Large ribosomal subunit protein uL22, from bacteria, poses a problem of mixed chemistry. At this largely helical site, leucines and a phenylalanine lie among lysines and acidic residues, so a binder, here a nanobody, meets greasy and charged groups side by side.

Target sequence: MEARARARYVRLSPRKIGRVIDLVRGKGVGEALQLLKFLPKRAAVPVEKTIRSAVANAVHNTEGRRIDPDQLWIKEIRVDGGATMKRWRARAMGRANLIRKRTSHITVVVSEQEGEGEES

Starting nanobody: EVQLVESGGGLVQPGRSLTLSCAASGSTFSKYPMGWYRQAPGKQRELVAAILGKSTLYADSVKGRFTISRDNAKNSIYLQMNSLRPEDTALYYCARAKSSYDDDLYWGQGTQVTVSS

This is the structural model for those sequences.
Amino acid sequence: MEARARARYVRLSPRKIGRVIDLVRGKGVGEALQLLKFLPKRAAVPVEKTIRSAVANAVHNTEGRRIDPDQLWIKEIRVDGGATMKRWRARAMGRANLIRKRTSHITVVVSEQEGEGEES
Amino acid sequence: EVQLVESGGGLVQPGRSLTLSCAASGSTFSKYPMGWYRQAPGKQRELVAAILGKSTLYADSVKGRFTISRDNAKNSIYLQMNSLRPEDTALYYCARAKSSYDDDLYWGQGTQVTVSS
């Protein structure tokens, strides 16, 4: 069973988010969320929210099955470059400057731990 | 209830090394991430390093110089600090996550590291 979530137009560069996602990729969801508490909130919060959304989708998508969040792991997590966000800043004399800010899209896929003995 | 006790701080010259230790008591040590933070006078507390299972994190300012490690048999984590600089001067805190669902951390009392000529 898999569930997915995506955060679009996150106002942080893909490089900064990439450092965070590399640390949590392939970990249990609980472990990842705990680890994110140790990271700078600017980068960690968007990743945390996306993981939590994927978990919520997993719980919601099960028909009659009880999903234990502690049995979920991060099967896939990636960041893609988003559109550059254009912002205008007011300046003296009514002028405005165009400011370009990179954005990112975060994708998280969580899966249940497969209980097959072949893997361990 | 978790108690965290730091040790190993002191006064050292620039370029030297120091090892900090943090012992945890009364906890299921291996299930939770632990880490080191530091706070220099007039600055905000910042993450230095964290460890969860086999995974480690480091602040950019200490990468390549500091190494965090964990000894589950002794319920302890360590911070090996090499090539110390005056800007590493700070009160160093051990921290542990309280649960997977809270933002709160358990904190130790801190151990002072001073890097000065």

All structures and binding changes come from a computational model that assesses predicted interfaces, and none is measured. Numbering is sequential along each chain and follows no antibody scheme. The starting design, which cannot be placed reliably on the target, is the first running best.

## Trial 1: P33H and L52M

P33H in CDR1 and L52M in CDR2 are together predicted to be deleterious. Neither this variant nor the start has a dependable pose, so contacts cannot explain the loss. Both edits are dropped.

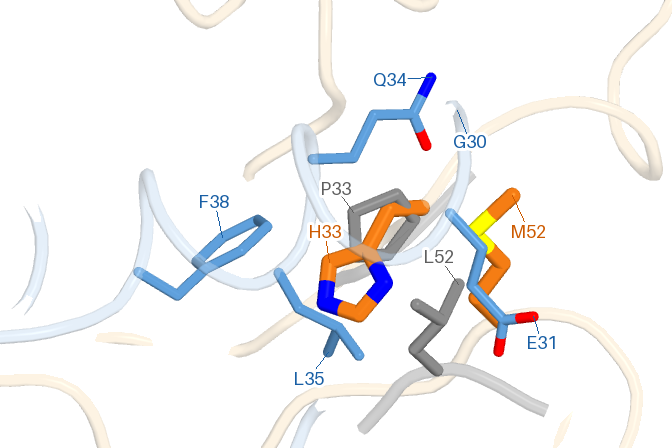
P33H and L52M near target E31, Q34, L35 and F38, with old side chains gray, new ones orange and target residues blue. Here and below, any dashes link polar atoms that lie close in one sampled model; some don't hold up in repeat predictions, and the text doesn't count them.

## Trial 2: L52F

L52F ranks better and becomes the running best. The nanobody now takes a defined pose, with F52 lying against target E31, Q34 and L35. A broad, rigid ring plausibly covers the leucine and the aliphatic stems of its polar neighbours more fully than a branched chain can.

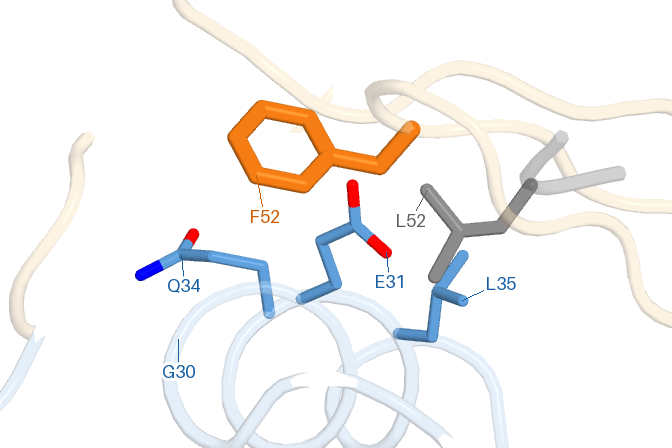
L52F beside target G30, E31, Q34 and L35.

## Trial 3: F52L and L105F

Combining the reversion F52L with L105F in CDR3 gives a predicted loss. L52 still meets target E31, Q34 and L35, and F105 keeps the contact with target F38 while adding K37. However, binder S100 loses its backbone hydrogen bond to target Q34. Removing the ring at 52 may contribute, but the two effects are not separated, and neither edit is kept.

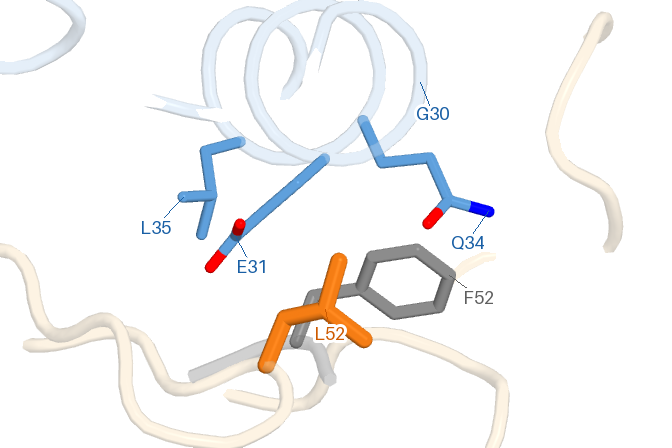
F52L beside target G30, E31, Q34 and L35.

## Trial 4: K54S

K54S, in CDR2, scores below the running best. The lysine residue makes a backbone hydrogen bond to target E31, whereas serine holds no lasting contact. Since that bond involves the main chain, the side chain may act indirectly, through the shape of the loop. K54 stays.

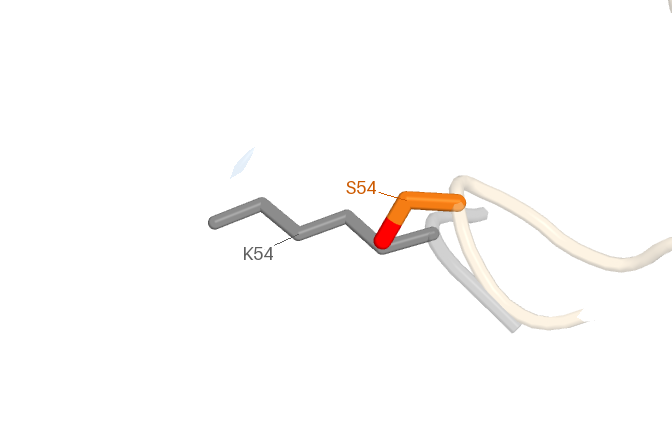
K54S, with the old binder laid onto the new pose and no target residue near enough to draw.

## Trial 5: P33M

P33M is predicted to impair binding. Proline rests against target Q34 and F38; methionine keeps both, reaches L35 and adds a backbone hydrogen bond to Q34.

The pose also shifts. Binder K31 gains a salt bridge to target D70, and binder A97 and Y101 meet target Q34 and L33, respectively. In exchange, binder F52 leaves target L35, binder S55 leaves target K27, and binder S100 loses its bond to target Q34. The new contacts apparently do not repay those displaced, and proline is retained.

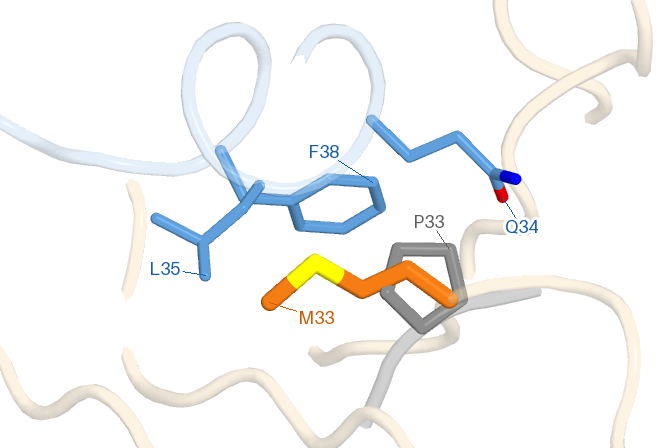
P33M near target Q34, L35 and F38.

## Trial 6: S55Q

S55Q, in CDR2, brings a large predicted loss and is discarded. Serine sits against target K27 and E31 and hydrogen-bonds to E31; with glutamine, the pose becomes uncertain. Glutamine can also donate a hydrogen bond, so its extra length is the likelier problem.

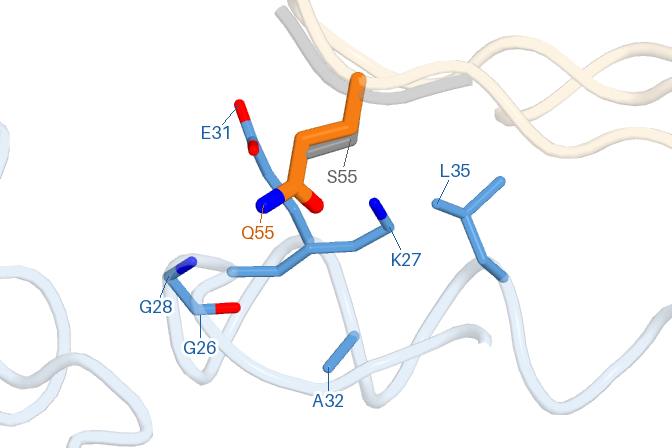
S55Q laid onto the earlier design's pose, near target K27, E31 and L35.

## Trial 7: G35F

G35F, in CDR1, ranks far worse. Glycine only grazes target F38, and the variant cannot be placed reliably. Although two phenyl rings can pack well together, there is probably no room for a second one here. Glycine stays.

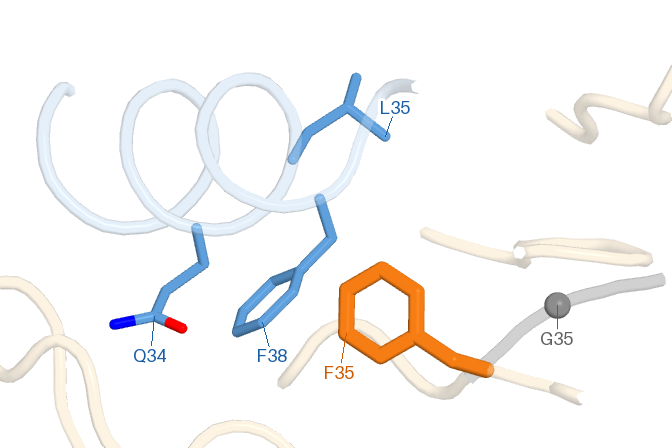
G35F near target Q34, L35 and F38.

## Trial 8: F52R

F52R is predicted to be strongly deleterious. The ring's contacts with target E31, Q34 and L35 give way to an unresolved pose. Arginine could in principle pair with E31, but the result suggests that nonpolar coverage matters more at this position. F52 is kept.

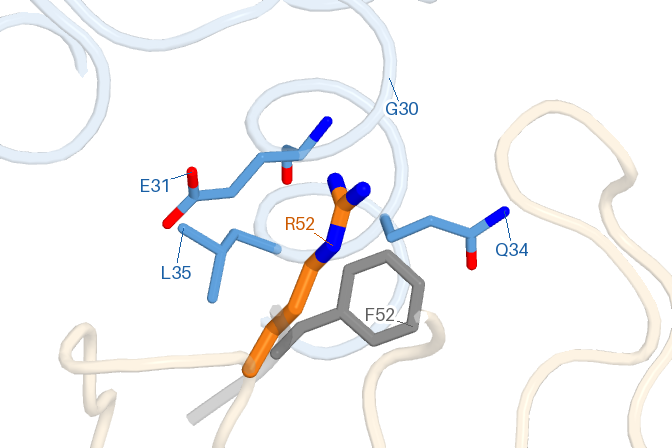
F52R beside target G30, E31, Q34 and L35.

## Trial 9: P33F and M34F

The CDR1 pair P33F and M34F scores far below the running best and is dropped. Beforehand, proline contacts target Q34 and F38, and binder M34 just brushes F38; afterwards, no clear pose emerges. The rings may crowd the interface or disturb the nanobody's own packing, and either could be responsible.

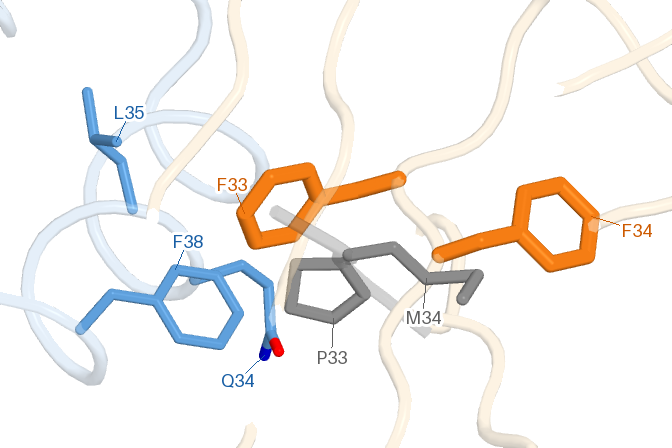
P33F and M34F near target Q34, L35 and F38.

## Trial 10: L57N and A95W

L57N in CDR2 with A95W in CDR3 produces a large predicted loss. L57 lies in a cluster of target leucines, L23, L35 and L39, while A95 has only marginal contact with target F38. The variant's placement is uncertain. A polar amide would suit the cluster poorly, and tryptophan may be too bulky, but their shares are unknown. Neither is carried forward.

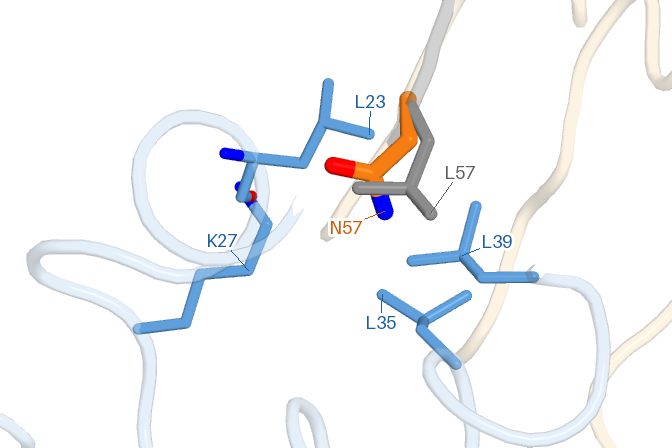
L57N laid onto the earlier design's pose, near target L23, K27, L35 and L39.

## Trial 11: T56W

T56W, in CDR2, is predicted to be neutral, leaving the running best unchanged. Threonine skims target K27, and the tryptophan residue makes a backbone hydrogen bond to it. The indole finds no steady packing partner on the target, which may explain why so much bulk changes so little.

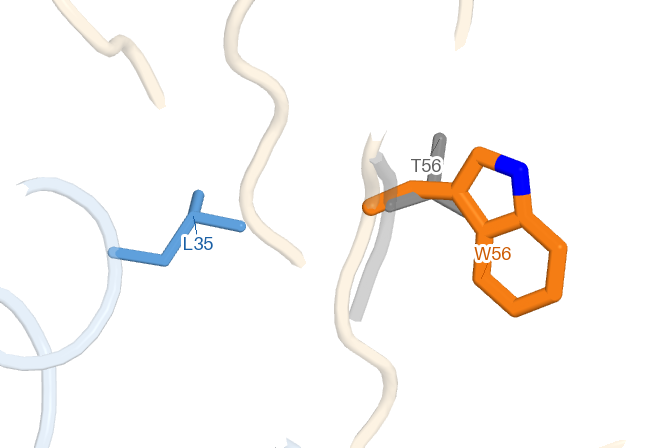
T56W near target L35.

## Trial 12: S99L and D103S

Together, the CDR3 edits S99L and D103S rank worse and are set aside. S99 makes a backbone hydrogen bond to target K37, and D103 lies against target K41, close to the like-charged target E48. The variant has no trustworthy pose. Any relief of repulsion seems outweighed, perhaps by losing the acid beside K41 or by leucine altering the loop.

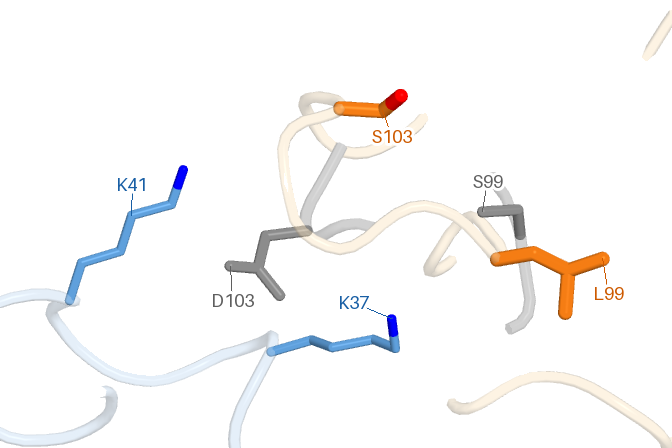
S99L and D103S laid onto the earlier design's pose, near target K37 and K41.

## Trial 13: P33N and Y101Q

P33N with the CDR3 edit Y101Q is predicted to impair binding severely, and both are rejected. Proline contacts target Q34 and F38, while Y101 scarcely reaches target K37; the edited nanobody has no settled position. Losing proline's compact, rigid ring would fit the other results at 33, although Y101Q may also contribute.

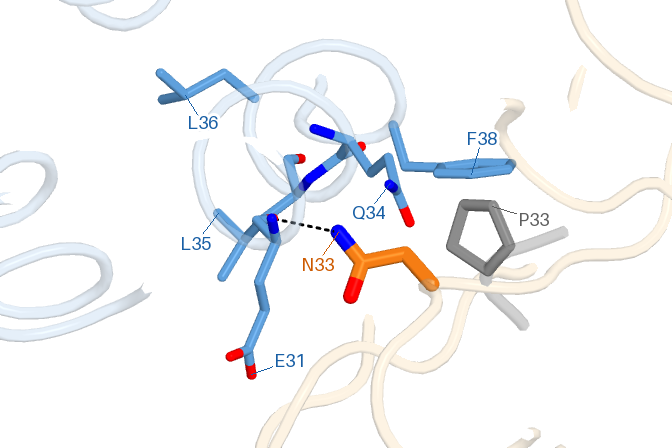
P33N near target E31, Q34, L35 and F38.

## Trial 14: G53R

G53R, in CDR2, gives a predicted gain and joins L52F in the running best. Glycine hardly meets target E31, whereas arginine lies along it and forms a salt bridge with target D70. A long, cationic side chain appears to suit this acidic patch, and here it comes without sacrificing the ring at 52.

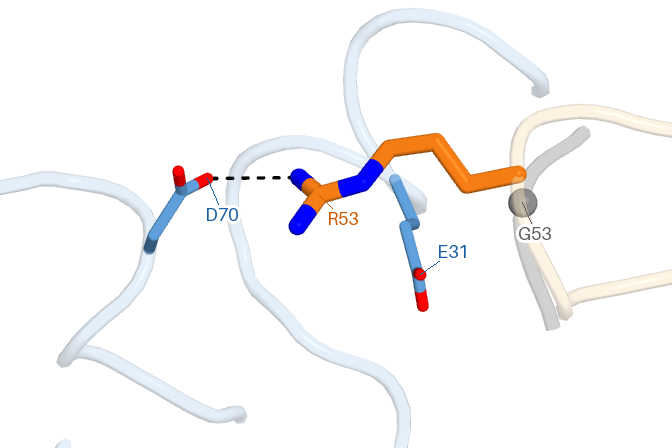
G53R with target E31 and D70.

## Trial 15: L57I and D102T

L57I and the CDR3 edit D102T jointly score above the running best, and both are kept. Isoleucine retains the contacts with target L23, L35 and L39 but gives up K27. Threonine preserves the backbone hydrogen bond to target K37. These contacts do not explain the gain; a better fit among the leucines and the removal of a negative charge are both possible, and neither edit is tested alone.

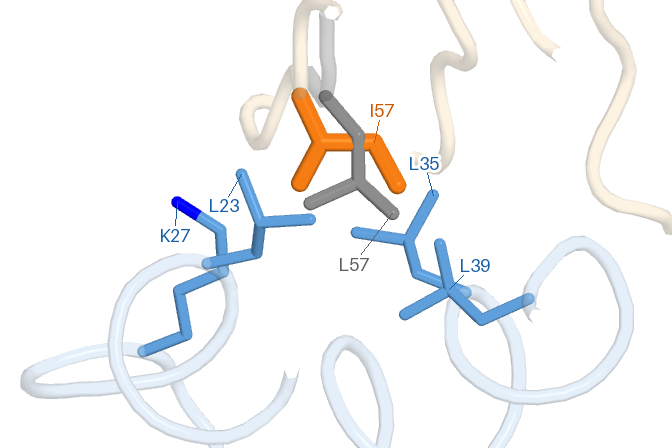
L57I among target L23, K27, L35 and L39.

## Trial 16: I57R

I57R ranks far worse and is discarded. Isoleucine nestles among target L23, L35 and L39, but with arginine the model finds no reliable arrangement. The probable cost is forcing a long, charged group into a nonpolar patch that cannot replace its surrounding water.

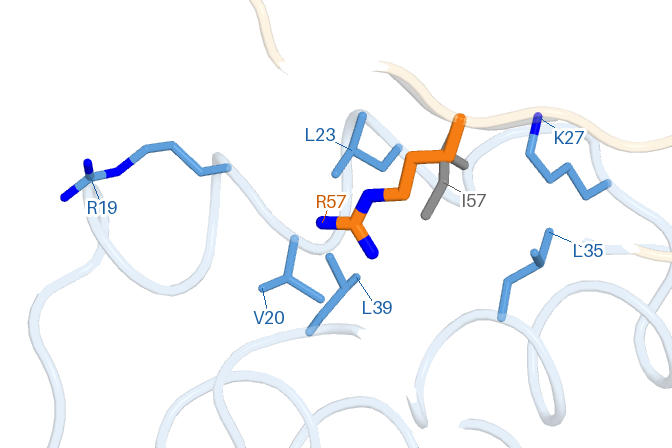
I57R laid onto the earlier design's pose, near target L23, K27, L35 and L39.

## What the target asks of a binder

The best design overall carries L52F, G53R, L57I and D102T. It ranks far better than the start, and its interface is predicted with confidence.

Final nanobody: EVQLVESGGGLVQPGRSLTLSCAASGSTFSKYPMGWYRQAPGKQRELVAAIFRKSTIYADSVKGRFTISRDNAKNSIYLQMNSLRPEDTALYYCARAKSSYTDDLYWGQGTQVTVSS

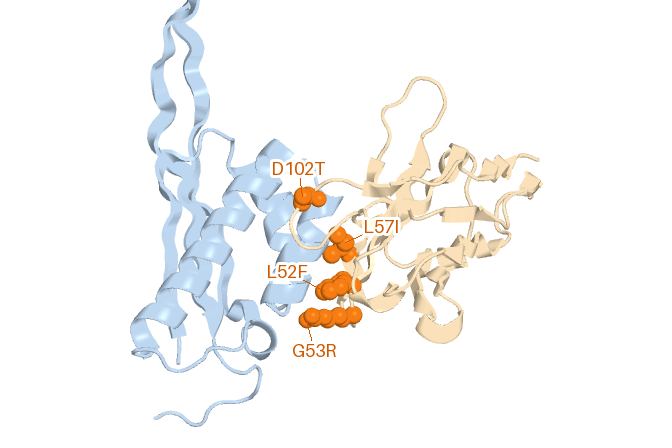
The whole final complex, with the target pale blue, the binder pale orange and side chains that differ from the start as orange spheres.

The predictions favor two nonpolar anchors in CDR2: an aromatic ring at 52 over target E31, Q34 and L35, and a branched aliphatic chain at 57 among target L23, L35 and L39. Beside them, binder P33, Y37, L47, A50 and L105 surround target F38, with Y37 also hydrogen-bonding to its backbone.

Around this core, they favor a small hydroxyl side chain at 55, bonded to target E31, lysine over serine at 54, and arginine at 53. R53 still lies against E31 in the final model, although its salt bridge to target D70 is no longer seen. Backbone hydrogen bonds link binder T56 to target K27, binder S99, S100 and T102 to target K37, and S100 also to target Q34.

The predictions disfavor arginine at either anchor, a longer side chain at 55, bulk at 35, and every tested variant that replaces P33. Extra contacts alone are a poor guide to predicted binding, particularly when they come with a shift that breaks existing ones.